# An antibody meets a patchwork of charge on an F420-dependent oxidoreductase

How do you cover a surface that is basic in one place, acidic in another and greasy close by? Buried charges need partners to replace the water they lose, while hydrophobic side chains need a snug fit. That is the problem posed by our site on a bacterial PPOX class F420-dependent oxidoreductase.

Here is the target: MPSLDIPSEVAGFIASHRVARLATADAEGVPHAVPICYVFDGKCIYTALDLKPKRVQGRALKRVRNILQNPKVSLVIDDYSEDWSELAYVQLQGNAHLVDDGHEQKLAEALLREKYHQYETLLESGCTVIKITPTNVVSWGQAR

And here is the starting antibody Fv: VH: QITLKESGPTLVKPTQTLTLTCTFSGFLLNKYFEAISWIRQPPGKALEWLASIDKRDNKYYNPSLKSRLTVTKDTSKNQVVLTMTNMDPVDTATYYCARTEVFRFDYWGQGTLVTVSS VL: DIQMTQSPSSLSTSVGDRVTITCRASQDVDDYVAWYQQKPGKAPKLLIYDAKFLQSGVASRFSGSGSGTDFTFTISSLQPEDVATYFCQQDYGEPPTFGQGTKLEIK

A model of the two together, with the target as the first chain:
């Protein structure tokens, strides 16, 4: 399947923002939502488990368990301002899976470290990386 | 068809080293959380997890037995090998290998009974 | 290690009856519990994972529920082929650990 064609202004909004809200659900549709740091390479979004998990090596995190049961995910990236004429958001729907290709893993880690300087020390090589392939994008307000 | 089969000696003398081989087919050990695990069951007792090895060659051991266990894999042969040193009669059990997908043991071999006695 | 304590240790009941087996974890394990069936001389068979989801190919009379520390496994209408030992397993912590089992028999 060809990748989703995202308008350049929307792609810029996605690439320039620093926190998204990732929604996942289990096989029964029970939702879970968390803030994430992420990188966008123009086609896909990558997010990592950015701290060594205190529970069972990351695989116990609810977002990971949900993705393994149900790959359908949603992301919201937004701007809030008390000047409501400046409100904006992008909503992205997509499919998520865990990166298991070594080359793609290294590229994703490098992009994340470039965007978030803190990851130079906090992101371990070989960490769990989630790849989100967009299937639908909606924008509103100044995100156009 | 996913299958797993344990092979190795069925009788071991105390202090000897046990080596068991798990041969699997119908899947490749190539998904992120996919692993082969070794679990044993003494007669009439609860199952006890021993060790796991995943596609990335990460090895996980039951802390109570870690000093005695080694797990390795040969992906070209679809085999995983468990080595357990210094066997004792209390280690008499049926030894299983199982596929681990993330957090569950979804396919099991038939098991092999290993008896440790003089 | 996280201990899994099952109740009852054995159970004898009639075909068609509802069977309930419980499992208590020594600490919060979220919903990371699986249930297995083991017939004499056979390997365990996974029935339920993540506390409530039915493994592919498993009959719908089997179900599970719970989260945190208390978990329940249910057979809605006991069949003759369900004679076996049933046990829970947590995979929240390392090592994964198993309950001691519940032996189910038919009167």
């Amino acid at each position: 399947m060809p990748s989703l064609d995202i308008p350049s202004e929307v792609a810029g909004f996605i690439a320039s923002h620093r926190v998204a809200r990732l929604a996942t659900a289990d096989a029964e549709g029970v939702p879970h939502a968390v803030p994430i740091c992420y990188v966008f390479d123009g086609k896909c979004i990558y997010t990592a488990l950015d701290l060594k998990p205190k529970r069972v090596q990351g695989r116990a995190l609810k977002r990971v368990r949900n993705i393994l049961q149900n790959p359908k995910v949603s992301l919201v990236i937004d701007d809030y301002s008390e000047d409501w004429s400046e409100l904006a958001y992008v909503q992205l729907q997509g499919n998520a899976h865990l990166v298991d290709d070594g080359h793609e893993q290294k590229l994703a880690e490098a992009l994340l470290r470039e965007k978030y300087h803190q990851y130079e020390t906090l992101l371990e090589s070989g960490c769990t990386v989630i790849k989100i392939t967009p299937t639908n994008v909606v924008s509103w307000g100044q995100a156009r | 068809q996913i299958t797993l089969k344990e092979s190795g000696p069925t009788l071991v003398k105390p202090t000897q080293t046990l080596t068991l081989t798990c041969t699997f087919s119908g899947f490749l050990l190539n998904k992120y959380f996919e692993a082969i695990s070794w679990i044993r069951q003494p007669p009439g007792k609860a199952l006890e997890w021993l060790a796991s090895i995943d596609k990335r060659d990460n090895k996980y051991y039951n802390p109570s037995l870690k000093s005695r266990l080694t797990v390795t894999k040969d992906t070209s042969k679809n085999q995983v090998v468990l080595t357990m040193t210094n066997m004792d009669p209390v280690d008499t059990a049926t030894y299983y290998c199982a596929r681990t997908e993330v957090f569950r043991f979804d396919y099991w071999g038939q098991g092999t009974l290993v008896t440790v006695s003089s | 290690d996280i201990q899994m304590t099952q109740s009852p240790s054995s159970l004898s009941t009639s075909v068609g009856d509802r069977v309930t087996i419980t499992c208590r974890a020594s600490q919060d394990v979220d919903d990371y519990v699986a249930w297995y069936q083991q017939k004499p001389g056979k390997a365990p068979k996974l029935l339920i994972y993540d506390a409530k989801f039915l493994q592919s190919g498993v009959a719908s009379r089997f179900s599970g529920s719970g989260s945190g520390t208390d978990f329940t496994f249910t057979i809605s209408s006991l069949q003759p082929e369900d004679v076996a030992t049933y046990f829970c397993q947590q995979d929240y912590g390392e090592p994964p650990t198993f309950g001691q089992g519940t032996k189910l028999e038919i009167k």

Nothing here is measured at the bench: the structures are computed, and so is every verdict on binding. HC and LC mark the antibody's heavy and light chains, and residues with neither label belong to the target. Numbering runs sequentially along each chain.

At the outset, HC Phe33 and HC Val102 cover a hydrophobic patch of Val64, Leu68 and Leu98. LC aspartates face Lys62 and Arg65, while LC Lys52 meets Asp26 and Glu28. Each step makes a pair of swaps in the best design so far, the incumbent, and is judged against it.

## Around Lys62 and Arg65

We begin with tyrosine in place of HC Phe103 and asparagine in place of LC Asp30. Predicted binding is reduced. In the incumbent, the phenylalanine lies against Arg59, Ala60 and Arg65, and the aspartate forms a salt bridge with Lys62. We have added a hydroxyl and removed a charge, but the variant cannot be placed reliably, so we cannot see which matters.

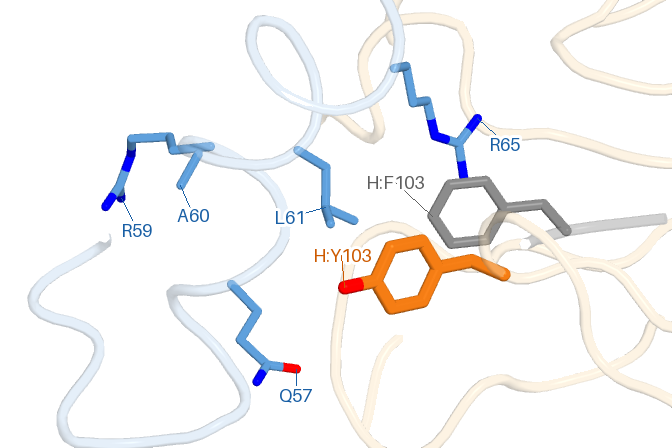
Tyrosine (orange) in place of HC Phe103 (gray), with target residues including Arg59, Ala60 and Arg65 in blue. Each close-up shows one of several predicted models, with close polar atoms joined by dashes; only those that persist from model to model count as bonds in the text.

Next, glutamate in place of LC Asp50, with histidine in place of LC Phe53, is predicted to impair binding. The aspartate pairs with Arg65 and hydrogen-bonds to Gln69; the phenylalanine covers Ala27, Glu28 and Gln69. The acid keeps its charge, so its extra length or the more polar ring may be responsible, though no dependable structure confirms this.

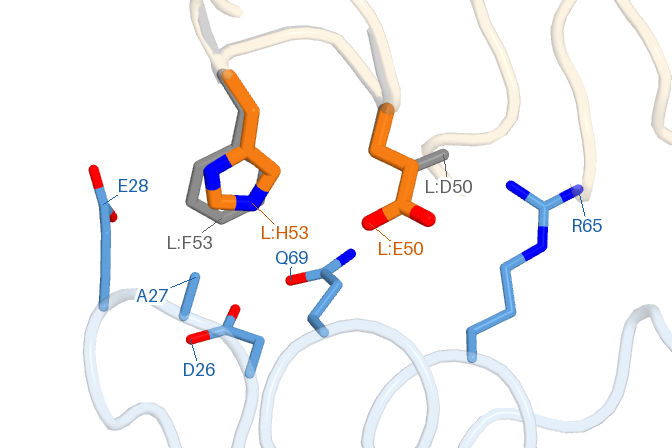
Glutamate in place of LC Asp50 and histidine in place of LC Phe53, overlaid on the incumbent's pose near Glu28, Arg65 and Gln69.

## The hydrophobic patch and its borders

Now take alanine in place of HC Tyr60 and leucine in place of HC Val102. Predicted binding is reduced. The tyrosine rests on Gln57 and the valine on Leu68. The new arrangement is uncertain, but alanine may leave a gap, or leucine may crowd the patch.

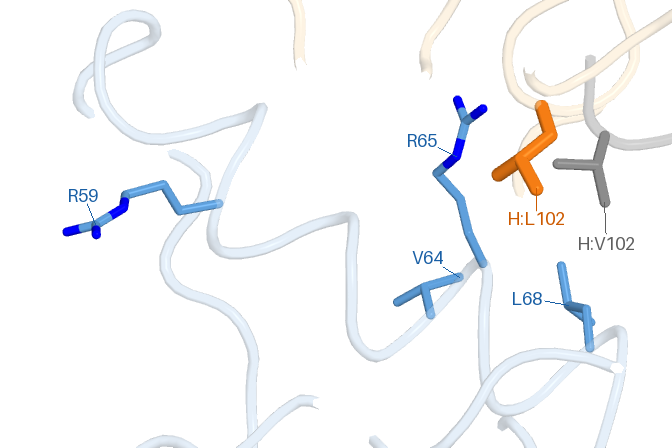
Leucine in place of HC Val102, beside Val64, Arg65 and Leu68.

What about aspartate in place of HC Phe33 and asparagine in place of LC Phe53? The pair is predicted to impair binding. We lose one ring from the hydrophobic patch and another from Ala27 and Glu28. No trustworthy pose emerges, although a carboxylate among leucines would plausibly be costly.

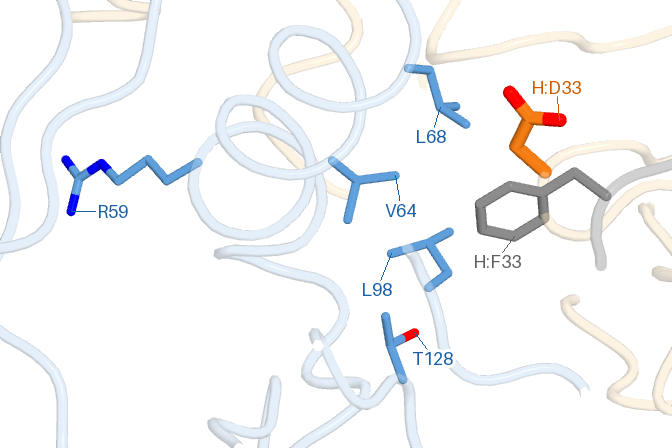
Aspartate in place of HC Phe33, with Val64, Leu68 and Leu98.

With leucine in place of HC Tyr32 and aspartate in place of LC Tyr32, predicted binding is reduced. The HC tyrosine touches Leu98 and hydrogen-bonds to Thr128. The LC tyrosine lies on Ala60 and Arg65 and bonds to the Ala60 backbone. Where their replacements sit is unresolved.

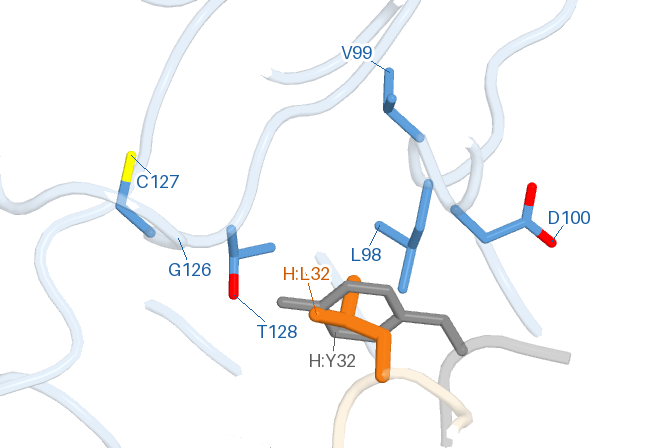
Leucine in place of HC Tyr32, near Leu98 and Thr128.

Then comes tyrosine in place of LC Asp30, with alanine in place of LC Tyr32. Predicted binding is essentially unchanged, and the incumbent stays. Yet the new tyrosine finds no lasting partner, and alanine only grazes Arg65. Apparently this salt bridge to Lys62 and the hydrogen bond to Ala60 can be spared.

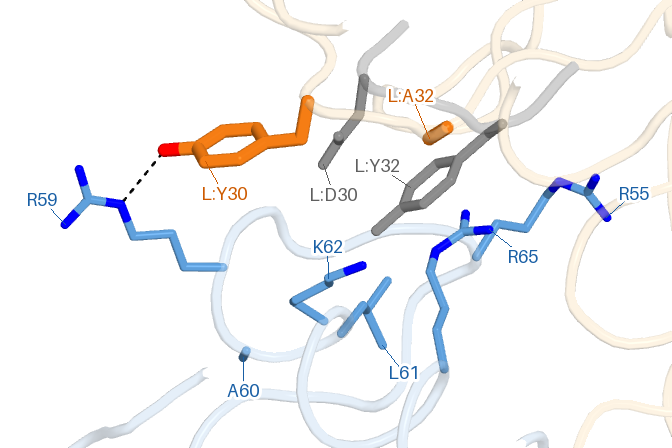
Tyrosine in place of LC Asp30 and alanine in place of LC Tyr32, with Ala60, Lys62 and Arg65.

Tyrosine in place of HC Phe33, together with arginine in place of LC Tyr32, is predicted to impair binding. Without a reliable pose, we can only infer why: one swap brings a hydroxyl to the hydrophobic patch, and the other puts positive charge where a ring lay against Arg65.

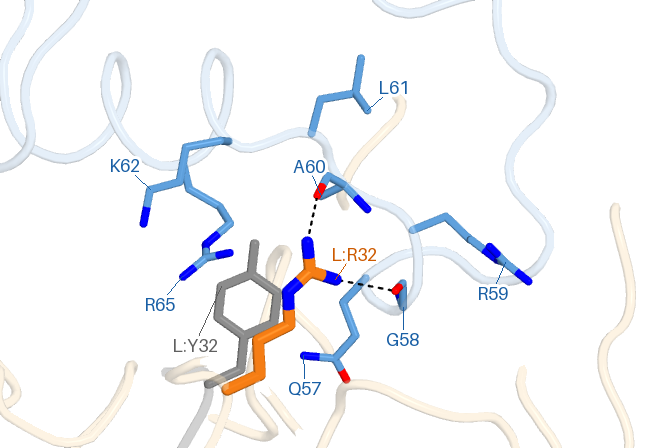
Arginine in place of LC Tyr32, near Arg59, Lys62 and Arg65.

Try histidine in place of both HC Arg56 and LC Phe53, and predicted binding is reduced. The arginine hydrogen-bonds to the Gly126 backbone. Histidine might fall short there, or cover Ala27 and Glu28 less well than phenylalanine; the variant's placement is too uncertain to say.

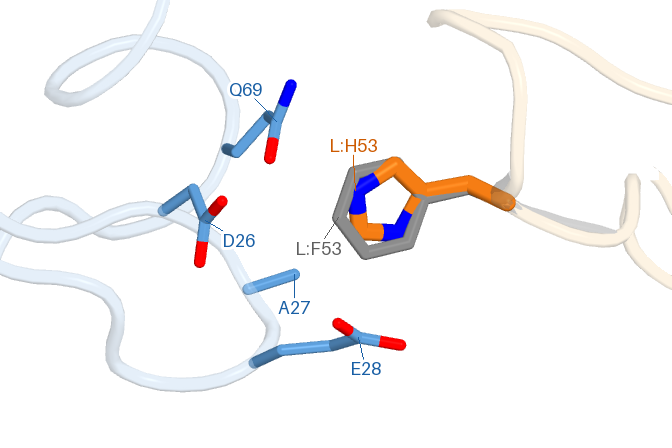
Histidine in place of LC Phe53, overlaid on the incumbent's pose beside Ala27, Glu28 and Gln69.

## The HC loops over Leu61 and Leu98

Our next step puts proline in place of HC Tyr32 and tryptophan in place of HC Phe103. It is predicted to improve binding, and the variant becomes the incumbent. Proline keeps the Leu98 contact but gives up Thr128, while tryptophan merely brushes Leu61. HC Phe33 trades Leu68 for Thr128. These contacts do not readily explain the gain.

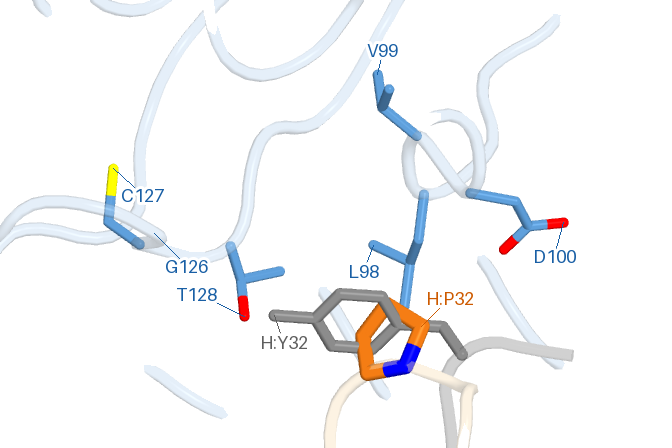
Proline in place of HC Tyr32, with Leu98, Asp100 and Thr128.

On that background, we put tryptophan in place of HC Val102 and glycine in place of LC Asp31. Predicted binding is sharply reduced. In the incumbent, the valine now sits against Arg65, and the aspartate pairs with Lys62. Excess bulk or the lost charge could each be at fault, but there is no credible pose to inspect.

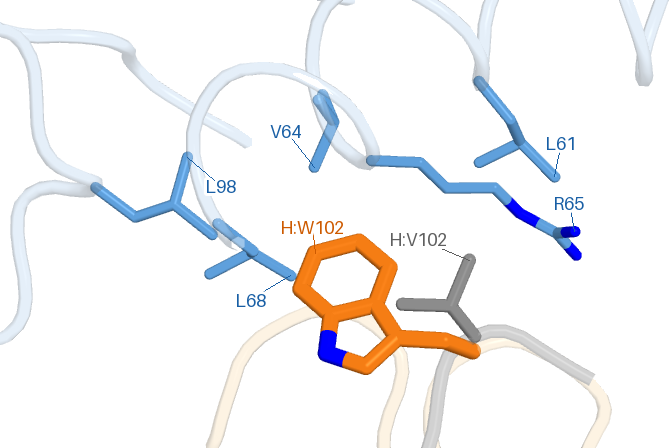
Tryptophan in place of HC Val102, near Val64, Arg65 and Leu68.

Alanine in place of HC Phe33, with tyrosine in place of HC Trp103, is predicted to impair binding severely. The tryptophan hardly reaches Leu61, whereas the phenylalanine covers Val64, Leu98 and Thr128. That makes alanine the likelier culprit, though the new geometry is unclear.

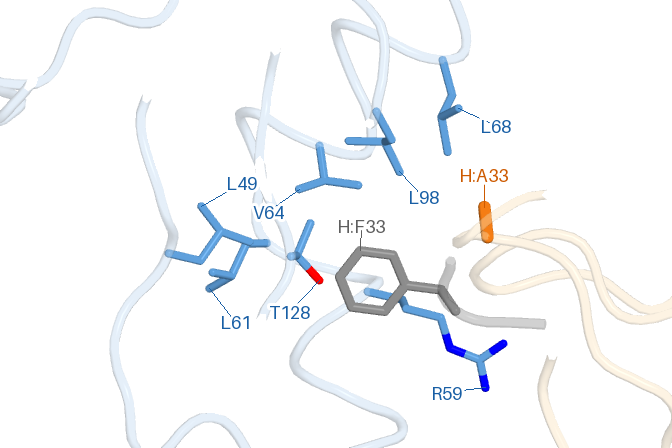
Alanine in place of HC Phe33, with Val64, Leu98 and Thr128.

## Gly126 and the charged flanks

Consider lysine in place of HC Arg56 and tyrosine in place of HC Glu101. Predicted binding is improved, and we carry both forward. Lysine preserves the packing and backbone hydrogen bond at Gly126. Tyrosine settles on Leu68, which glutamate scarcely reached, and HC Trp103 now rests on Leu61. Better hydrophobic coverage is a reasonable reading, although neither swap is tested alone.

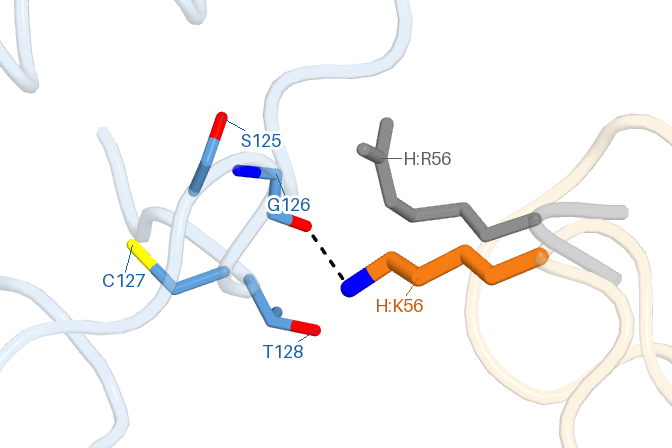
Lysine in place of HC Arg56, beside Gly126 and Cys127.

Now we put asparagine in place of HC Tyr60 and tyrosine in place of LC Lys52. Predicted binding is greatly reduced. HC Tyr60 has no stable contact in this incumbent, but LC Lys52 bridges Asp26 and Glu28. The variant has no convincing pose, and the missing positive charge is the natural suspect.

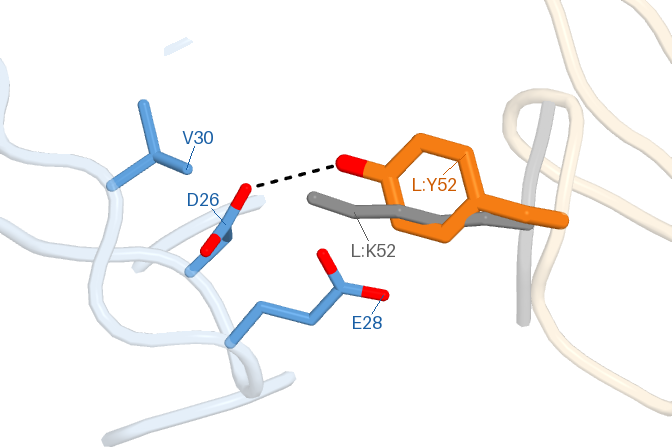
Tyrosine in place of LC Lys52, with Asp26, Glu28 and Val30.

What happens with glycine in place of HC Trp103 and glutamine in place of LC Asp30? This is predicted to improve binding greatly, giving us a new incumbent. Glycine abandons Leu61, and glutamine only skims Lys62. The gains lie elsewhere: HC Phe33 reaches Ala60, HC Tyr60 regains Gln57, and HC Val102 regains Leu68. A close approach between the like charges of HC Arg104 and the target's Arg65 also disappears. Perhaps a slimmer loop lets the interface reseat, even though HC Phe33 leaves Thr128 and LC Tyr32 loses a hydrogen bond to Gly58.

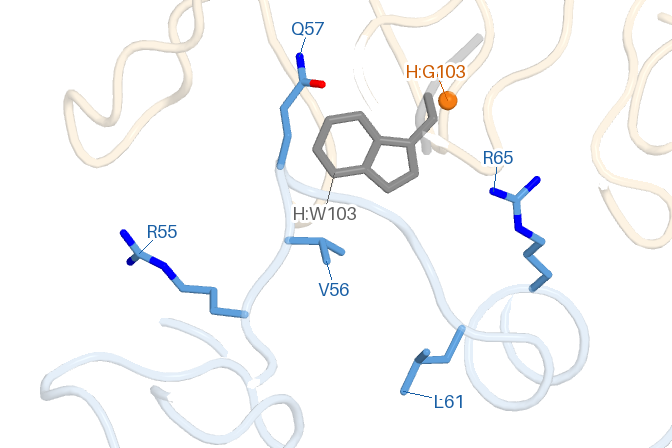
Glycine in place of HC Trp103, near Gln57, Leu61 and Arg65.

Asparagine in place of HC Lys56, with arginine in place of LC Lys52, is predicted to impair binding strongly, so neither is kept. Arginine retains both salt bridges, and asparagine still bonds to Gly126, though without lysine's packing on Asp100. Next door, HC Lys55 loses its bridges to Asp100 and Asp101, and LC Tyr32 leaves Arg59. Those losses may outweigh the new contacts, which include a bridge from HC Lys31 to Asp100.

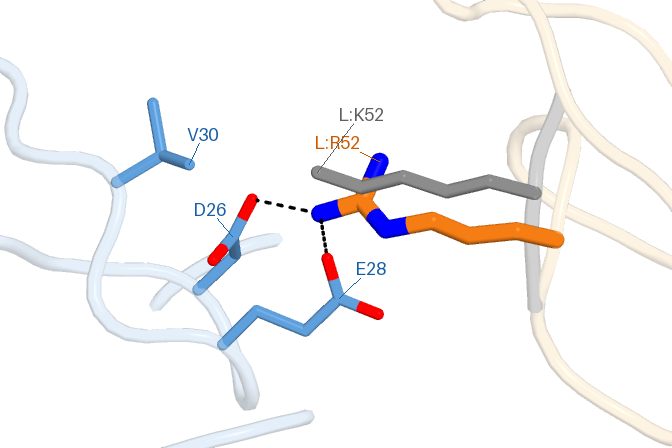
Arginine in place of LC Lys52, with Asp26, Glu28 and Val30.

## The whole interface

The best design of the series is this: VH: QITLKESGPTLVKPTQTLTLTCTFSGFLLNKPFEAISWIRQPPGKALEWLASIDKKDNKYYNPSLKSRLTVTKDTSKNQVVLTMTNMDPVDTATYYCARTYVGRFDYWGQGTLVTVSS VL: DIQMTQSPSSLSTSVGDRVTITCRASQDVQDYVAWYQQKPGKAPKLLIYDAKFLQSGVASRFSGSGSGTDFTFTISSLQPEDVATYFCQQDYGEPPTFGQGTKLEIK

It carries HC Pro32, HC Lys56, HC Tyr101, HC Gly103 and LC Gln30. Its predicted binding is greatly improved over the start, and its interface is modelled with confidence.

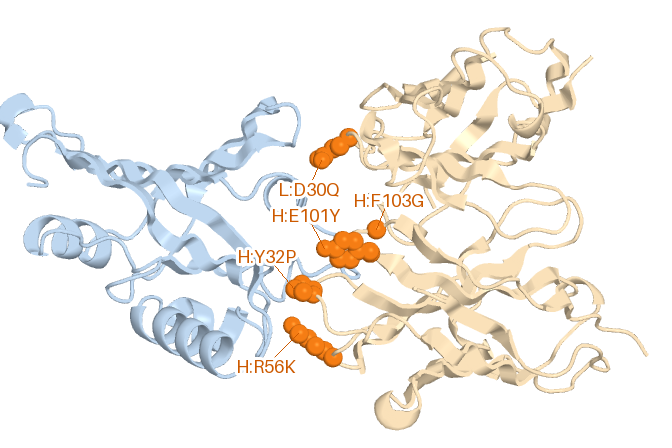
The final complex, with the target pale blue, the binder pale orange and side chains that differ from the start as orange spheres.

So what does this target want? Remembering that every swap came with a partner, the predictions favor a hydrophobic centre of HC Phe33 and HC Val102, flanked by matched charges. LC Asp50 and LC Asp91 meet Arg65, LC Asp31 meets Lys62, LC Lys52 meets Asp26 and Glu28, and HC Lys55 meets Asp100 and Asp101. They also favor the aromatic rings of LC Phe53 and HC Tyr60, a long basic side chain at HC position 56 and, in this background, compact HC Pro32 and HC Gly103 alongside HC Tyr101. LC position 30 needs no charge.

The predictions argue against adding polarity or bulk at the hydrophobic centre, stripping away its phenylalanine, or disturbing the lysines that face the target's acidic pairs.